# Reading the interface between a nanobody and a DUF6968 protein

The target is a DUF6968 domain-containing protein from Oxalobacteraceae, possibly one domain of the full protein.

Target sequence: MKIENPTIIATEEIIWLREDGDEILIQANVGKPYEQVGAWACPAALIGVDGRYPDIVGGSSMQALHLAIRLIRQRLEHLIDAGEVLLYRNDRNCRWDLDSLNTSFGLG

Starting nanobody: QVQLQESGGGLVQAGGSLRLSCAASGNSISDMNTGWYRQAPGKEREFVAGIFDGVTNYADSVKGRFTISRDNAKNTVYLQMNSLKPEDTAVYYCAAFDIRRAQYYWGQGTQVTVSS

Here is the predicted structure of the unmutated complex.
Amino acid sequence: MKIENPTIIATEEIIWLREDGDEILIQANVGKPYEQVGAWACPAALIGVDGRYPDIVGGSSMQALHLAIRLIRQRLEHLIDAGEVLLYRNDRNCRWDLDSLNTSFGLG
Amino acid sequence: QVQLQESGGGLVQAGGSLRLSCAASGNSISDMNTGWYRQAPGKEREFVAGIFDGVTNYADSVKGRFTISRDNAKNTVYLQMNSLKPEDTAVYYCAAFDIRRAQYYWGQGTQVTVSS
């Protein structure tokens, strides 16, 4: 369910500000879709939070890629909904919110 | 925290139909990436069908014959299997990835046997 050494094709970097003041760098990674028997799969990860997910299955490379991005967006949305503070790496006064997720990962 | 229970397996003649159910207890299945897998004797477990974010997908071997669906009110995922063939004989497993908690769950499996 997880391809070895996936080629990462896109990354979003996010600062997770913990309640104790610690900052954790989150790397939201999407890997190159690859063909399985009768289907496609796409690597996805939130490094610094969950690590790698099981590779996301779709009916085409485009669909697998799309669903991998959707999973990452939904996981980040759940973190925000739970009260976690996610900041832009380049501007610690700017928080990720649902509008930021829509801009970077697509509509919810 | 999440438990998955499959049901609906059994013996059926080729060309027949079965409907598998996967009832989830605990957390809502609406936030989950869910699917069906199968394992025939002496073979590796393989993907059959999945549903995530309203999108369904199927292994080539079952396209047009199997339909995955979800009933959020019953917290249940279904696999409608039509035009069954002897090569569909396997133990069918329900699996779910709970996105909110980043946790993966498997059911215990249900046997499907298709006789010629």

The target's site combines a helical face (Q63, H66, L67, R70, L71, Q74, R75, H78), strand residues (A39, D50, I56, V57, G58) and loop residues (V37, G38, Y53, P54, G59). Numbering runs sequentially along each chain, without an antibody scheme.

Every structure and every effect on binding here is computed rather than measured. All mutations are in the nanobody, and each variant is made from, and compared with, the parent sequence, meaning the best design so far.

## D53N

Q: The binder's D53, in CDR2, forms a salt bridge with target R70 and a hydrogen bond with Q74. If we make D53N, do we lose affinity?

A: Yes, predicted affinity falls sharply, and no reliable pose emerges. Asparagine keeps aspartate's size but lacks its charge, so the pairing with R70 is probably what matters.

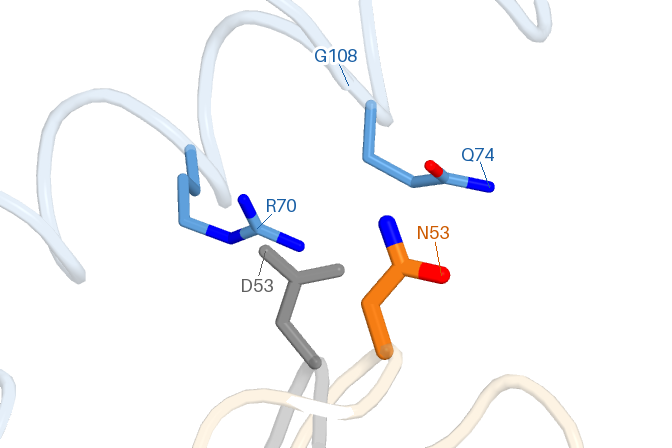
D53N near target R70 and Q74, with the old side chain gray, the new one orange and target residues blue. Throughout, dashed lines are the polar contacts of just the one model drawn; the text follows the consensus of the predictions, so the two can differ.

## I99P

Q: In CDR3, I99 rests against target L71, Q74, R75 and H78. Does I99P undermine what the parent sequence does well?

A: Yes, severely: the prediction no longer places the binder with confidence. Proline offers less hydrophobic reach and constrains the backbone, and either could spoil the fit against the helix.

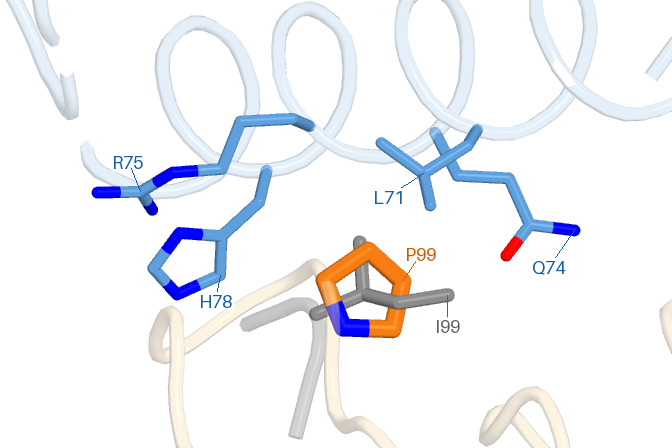
I99P with target L71, Q74, R75 and H78.

## R100E

Q: The binder's R100 lies against target H78, and its backbone hydrogen-bonds to R75. What verdict would you give R100E?

A: Unfavourable; predicted binding goes down. E100 only grazes R75 and H78, and the neighbouring binder residue I99 loses touch with Q74. An acid might seem suited to R75, but arginine's longer chain may cover H78 better.

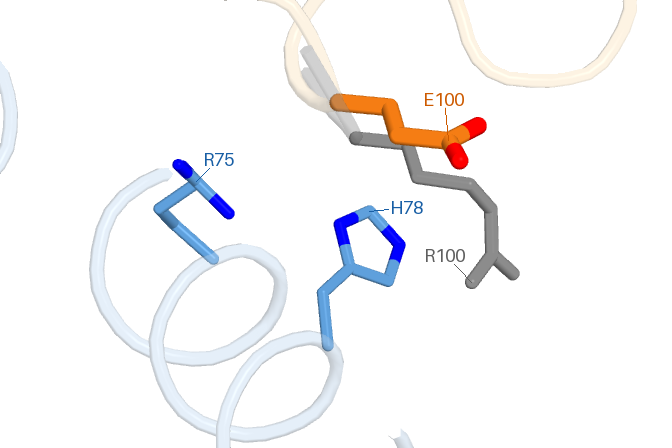
R100E beside target R75 and H78.

## D31Q

Q: D31, in CDR1, has no lasting contact with the target. If we make D31Q, do we lose affinity?

A: Yes, modelled affinity falls. Q31 brushes target H78. Binder T56 and N57 gain contacts with target Q63, but I99 leaves L71 and R100 loses its hydrogen bond to R75. Removing this peripheral charge may shift how the binder sits.

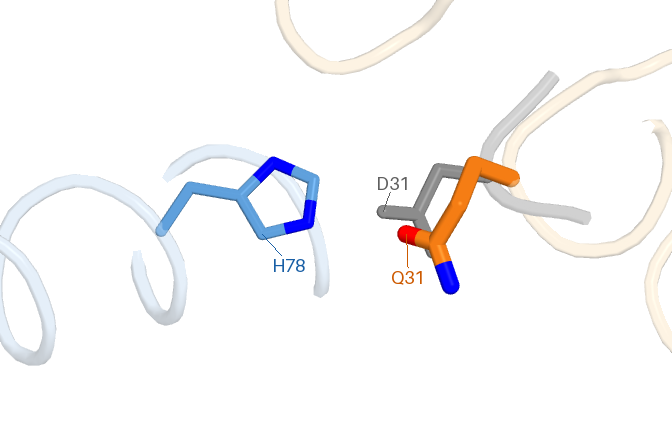
D31Q near target H78.

## Y104E

Q: Y104, in CDR3, sits against target P54. Does Y104E undermine the parent sequence's hold on the target?

A: No, it builds on it with a large predicted gain, and this variant becomes the parent sequence. E104 still sits against P54, so the contacts do not explain the improvement. The bulky ring may simply be a poor fit here.

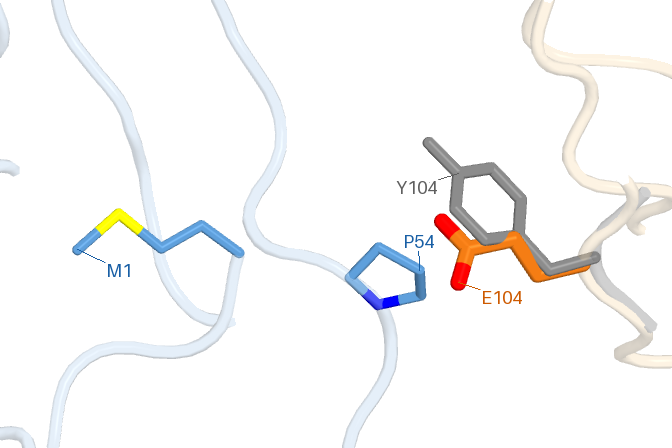
Y104E with target M1 and P54.

## N57S

Q: The binder's N57, in CDR2, now touches target G58 and hydrogen-bonds to the backbone of G59. What verdict would you give N57S?

A: Favourable; computed binding goes up, and N57S joins Y104E in the parent sequence. S57 stays against G58 and hydrogen-bonds to target Q63, as does the backbone of binder T56. This comes despite losing binder D53 and I99's contacts with Q74 and R100's hydrogen bond to R75. A smaller side chain plausibly nestles better against the target's glycines.

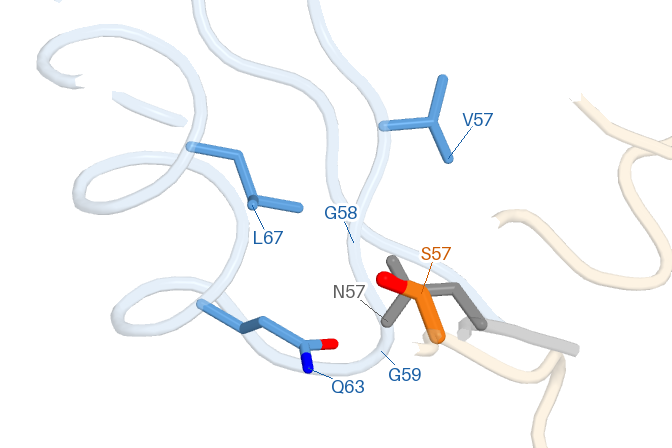
N57S among target V57, G58, G59, Q63 and L67.

## A102V

Q: A102, in CDR3, touches target D50. If we make A102V, do we lose affinity?

A: No, predicted affinity is about the same, and the parent sequence stays. V102 reaches target Y53 and R75 as well as D50. Binder F47 gains target A39, and binder D53 and I99 regain Q74. There seems to be room for valine, but extra contacts need not mean a better design.

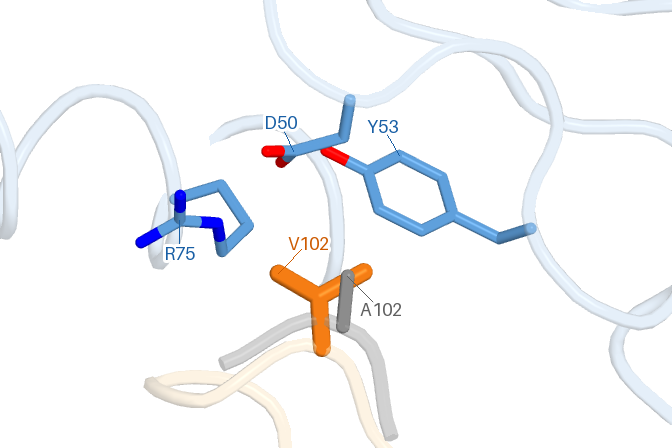
A102V with target D50, Y53 and R75.

## N33D and E104I

Q: In the parent sequence, N33 of CDR1 skims target I56, and E104 only lightly meets target P54. Do N33D and E104I together undermine it?

A: Yes, predicted binding drops steeply, with no dependable pose. One mutation adds a charge beside a hydrophobic residue and the other removes a charge from CDR3. This variant alone cannot separate their effects.

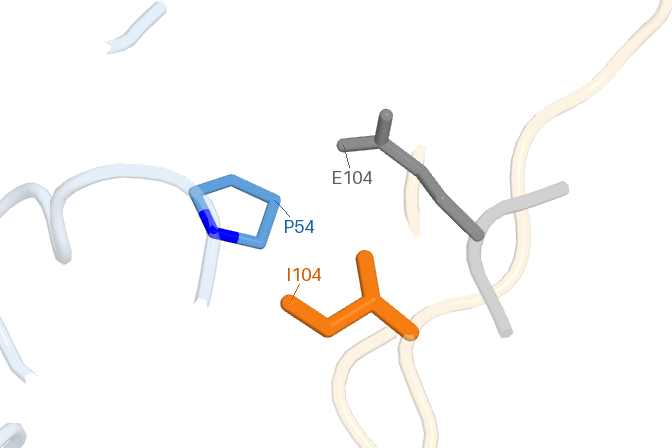
E104I beside target P54.

## D31L

Q: The binder's D31 now makes faint contact with target Q74. What verdict would you give D31L?

A: Unfavourable; binding is expected to go down. L31 finds no stable partner, although binder F47 picks up target A39. Both glutamine and leucine fare worse than aspartate, which suggests that the negative charge helps.

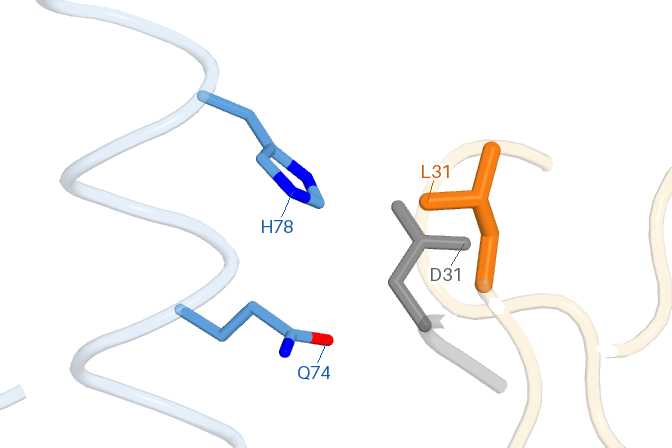
D31L near target Q74 and H78.

## A59D

Q: The binder's A59, in CDR2, just reaches target G38. If we make A59D, do we lose affinity?

A: Yes, predicted affinity falls a long way, and the pose becomes uncertain. The next binder residue, D60, makes a backbone-to-backbone hydrogen bond with G38 in the parent sequence. A larger, charged neighbour may disrupt that close approach.

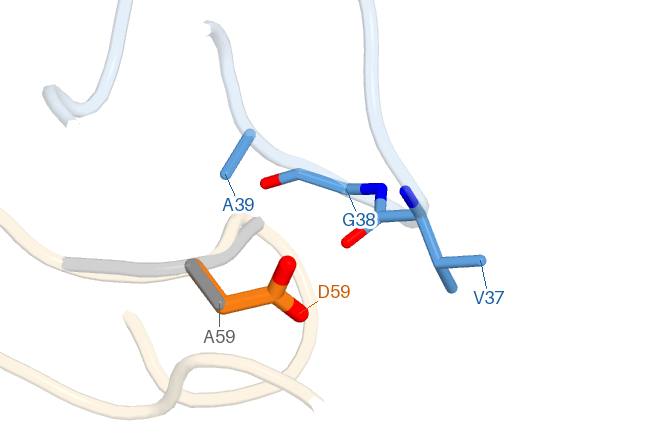
A59D laid onto the parent sequence's pose, beside target V37, G38 and A39.

## N33D

Q: The binder's N33 has only a glancing contact with target I56. Does N33D alone undermine the parent sequence?

A: Yes, heavily, and no convincing complex is predicted. A charge next to hydrophobic I56 is probably costly to shield from water. N33D is enough to account for the earlier double mutant's result, leaving E104I's own effect unknown.

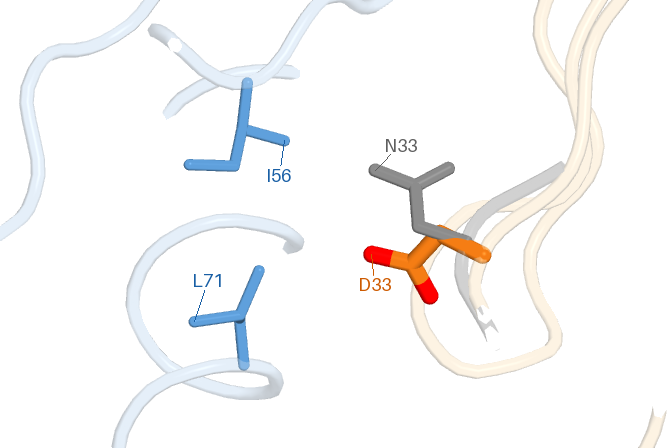
N33D laid onto the parent sequence's pose, near target I56 and L71.

## D31E

Q: The binder's D31 sits at the fringe of target Q74. What verdict would you give D31E?

A: Neutral; predicted binding is roughly flat, so D31 stays. E31 brushes Q74 and H78. Of the replacements tried here, only the acidic one keeps pace, hinting that charge matters more than length, though no salt bridge appears.

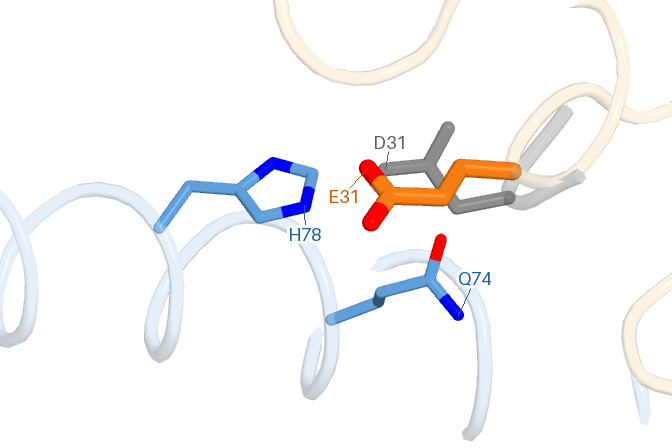
D31E near target Q74 and H78.

## V55G

Q: V55, in CDR2, leans on target L67. If we make V55G, do we lose affinity?

A: Yes, the predicted loss is large, and the binder has no well-defined pose. Glycine removes the hydrophobic cover for L67 and may also loosen the loop carrying the binder's D53.

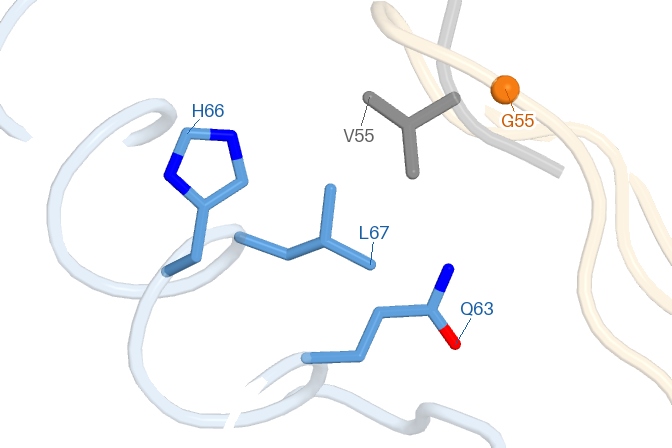
V55G with target Q63, H66 and L67.

## V55I and E104L

Q: The binder's V55 contacts target L67, while E104 grazes target P54. Do V55I and E104L together undermine the parent sequence?

A: No, they build on it in the prediction, and both are carried forward. I55 keeps L67 and extends to target R70, while L104 still only grazes P54. Added packing by isoleucine is a plausible reason, but neither mutation is tested alone, so the gain belongs to the pair. Position 104 evidently need not be charged in this setting.

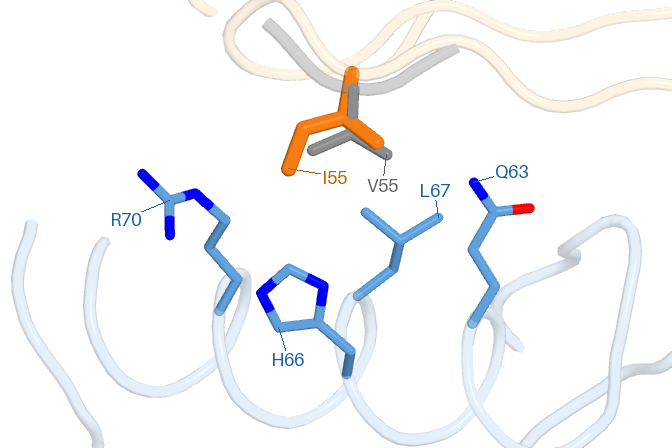
V55I with target Q63, H66, L67 and R70.

## S57A

Q: The binder's S57 lies against target G58 and hydrogen-bonds to Q63. What verdict would you give S57A?

A: Neutral; modelled binding is essentially flat, and S57 stays. A57 keeps G58 but loses the bond to Q63, while binder K63 gains one to the backbone of target G59. Small size may matter more than the hydroxyl, though the new bond could be compensating.

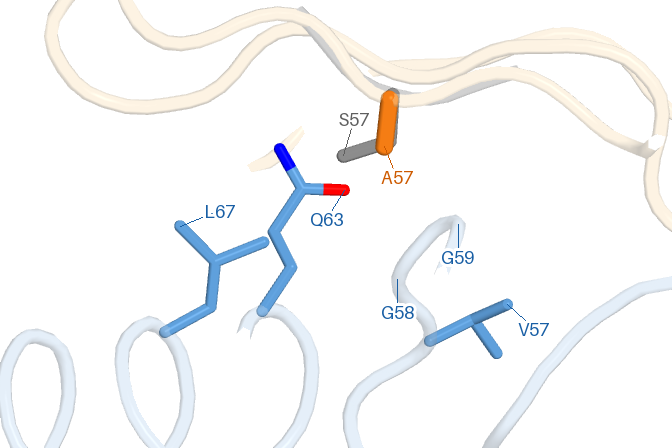
S57A among target V57, G58, G59, Q63 and L67.

## I55G and S57R

Q: The binder's I55 covers target L67 and R70, and S57 meets target G58 and Q63. If we make I55G and S57R, do we lose affinity?

A: Yes, computed affinity plunges, and no trustworthy pose remains. Glycine at 55 was already very damaging alone and could explain this. Arginine may also crowd the target's glycines, but its effect is not isolated.

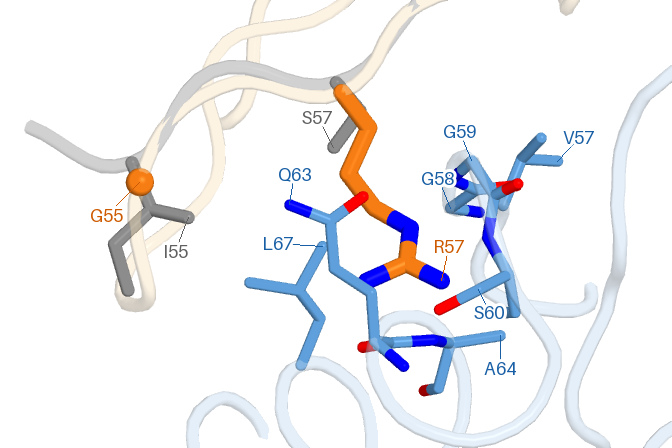
I55G and S57R laid onto the parent sequence's pose, near target G58, G59, Q63 and L67.

## D53F and I55R

Q: The binder's D53 rests on target R70 and forms a salt bridge with it, while I55 touches L67 and R70. Do D53F and I55R undermine the parent sequence?

A: Yes, predicted binding is far worse, and the binder adopts a different pose. F53 lies on target V57, G58 and G59, and R55 only skims target V37. Losing the salt bridge and putting a positive charge near R70 could each dislodge CDR2; their shares are unknown.

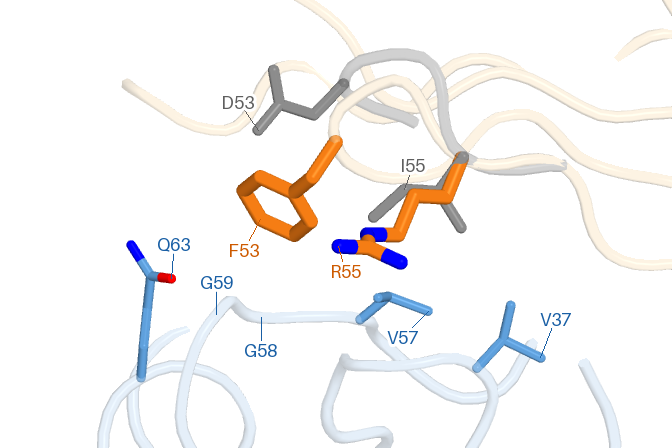
D53F and I55R, with the old binder laid onto the new pose, near target V37, V57, G58 and G59.

## The best design and what the target wants

The best design carries V55I, N57S and Y104L, the last by way of Y104E. It has a confidently modelled interface and is predicted to bind far better than the starting nanobody.

Final sequence: QVQLQESGGGLVQAGGSLRLSCAASGNSISDMNTGWYRQAPGKEREFVAGIFDGITSYADSVKGRFTISRDNAKNTVYLQMNSLKPEDTAVYYCAAFDIRRAQLYWGQGTQVTVSS

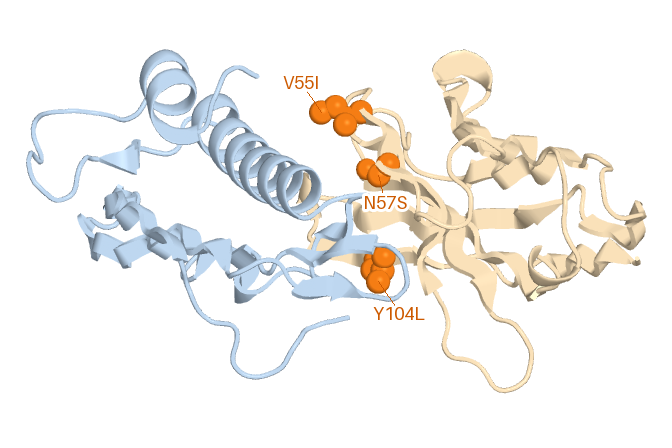
The whole final complex, with the target pale blue, the binder pale orange and side chains that differ from the start as orange spheres.

Along the target's helix, the predictions favour an acid at binder position 53 to pair with R70, flanked by hydrophobic side chains. Valine or isoleucine at 55 covers L67, I99 lies across L71, R75 and H78, and R100 rests on H78. Binder F52 also meets the helix, F97 spans target Y53, P54 and L71, F47 contacts target V57, and D60 bonds to G38, though none of these is tested by mutation.

Elsewhere on the binder, the predictions favour a small residue at 57 against target G58 and an acid at 31. Alanine and valine serve equally at 102. At 104, glutamate outperforms tyrosine, and leucine works alongside I55.

The predictions argue against removing the charge at binder positions 31 or 53, placing glycine at 55, proline at 99 or glutamate at 100, and introducing aspartate at 33 or 59, where even a light contact can leave little tolerance for change.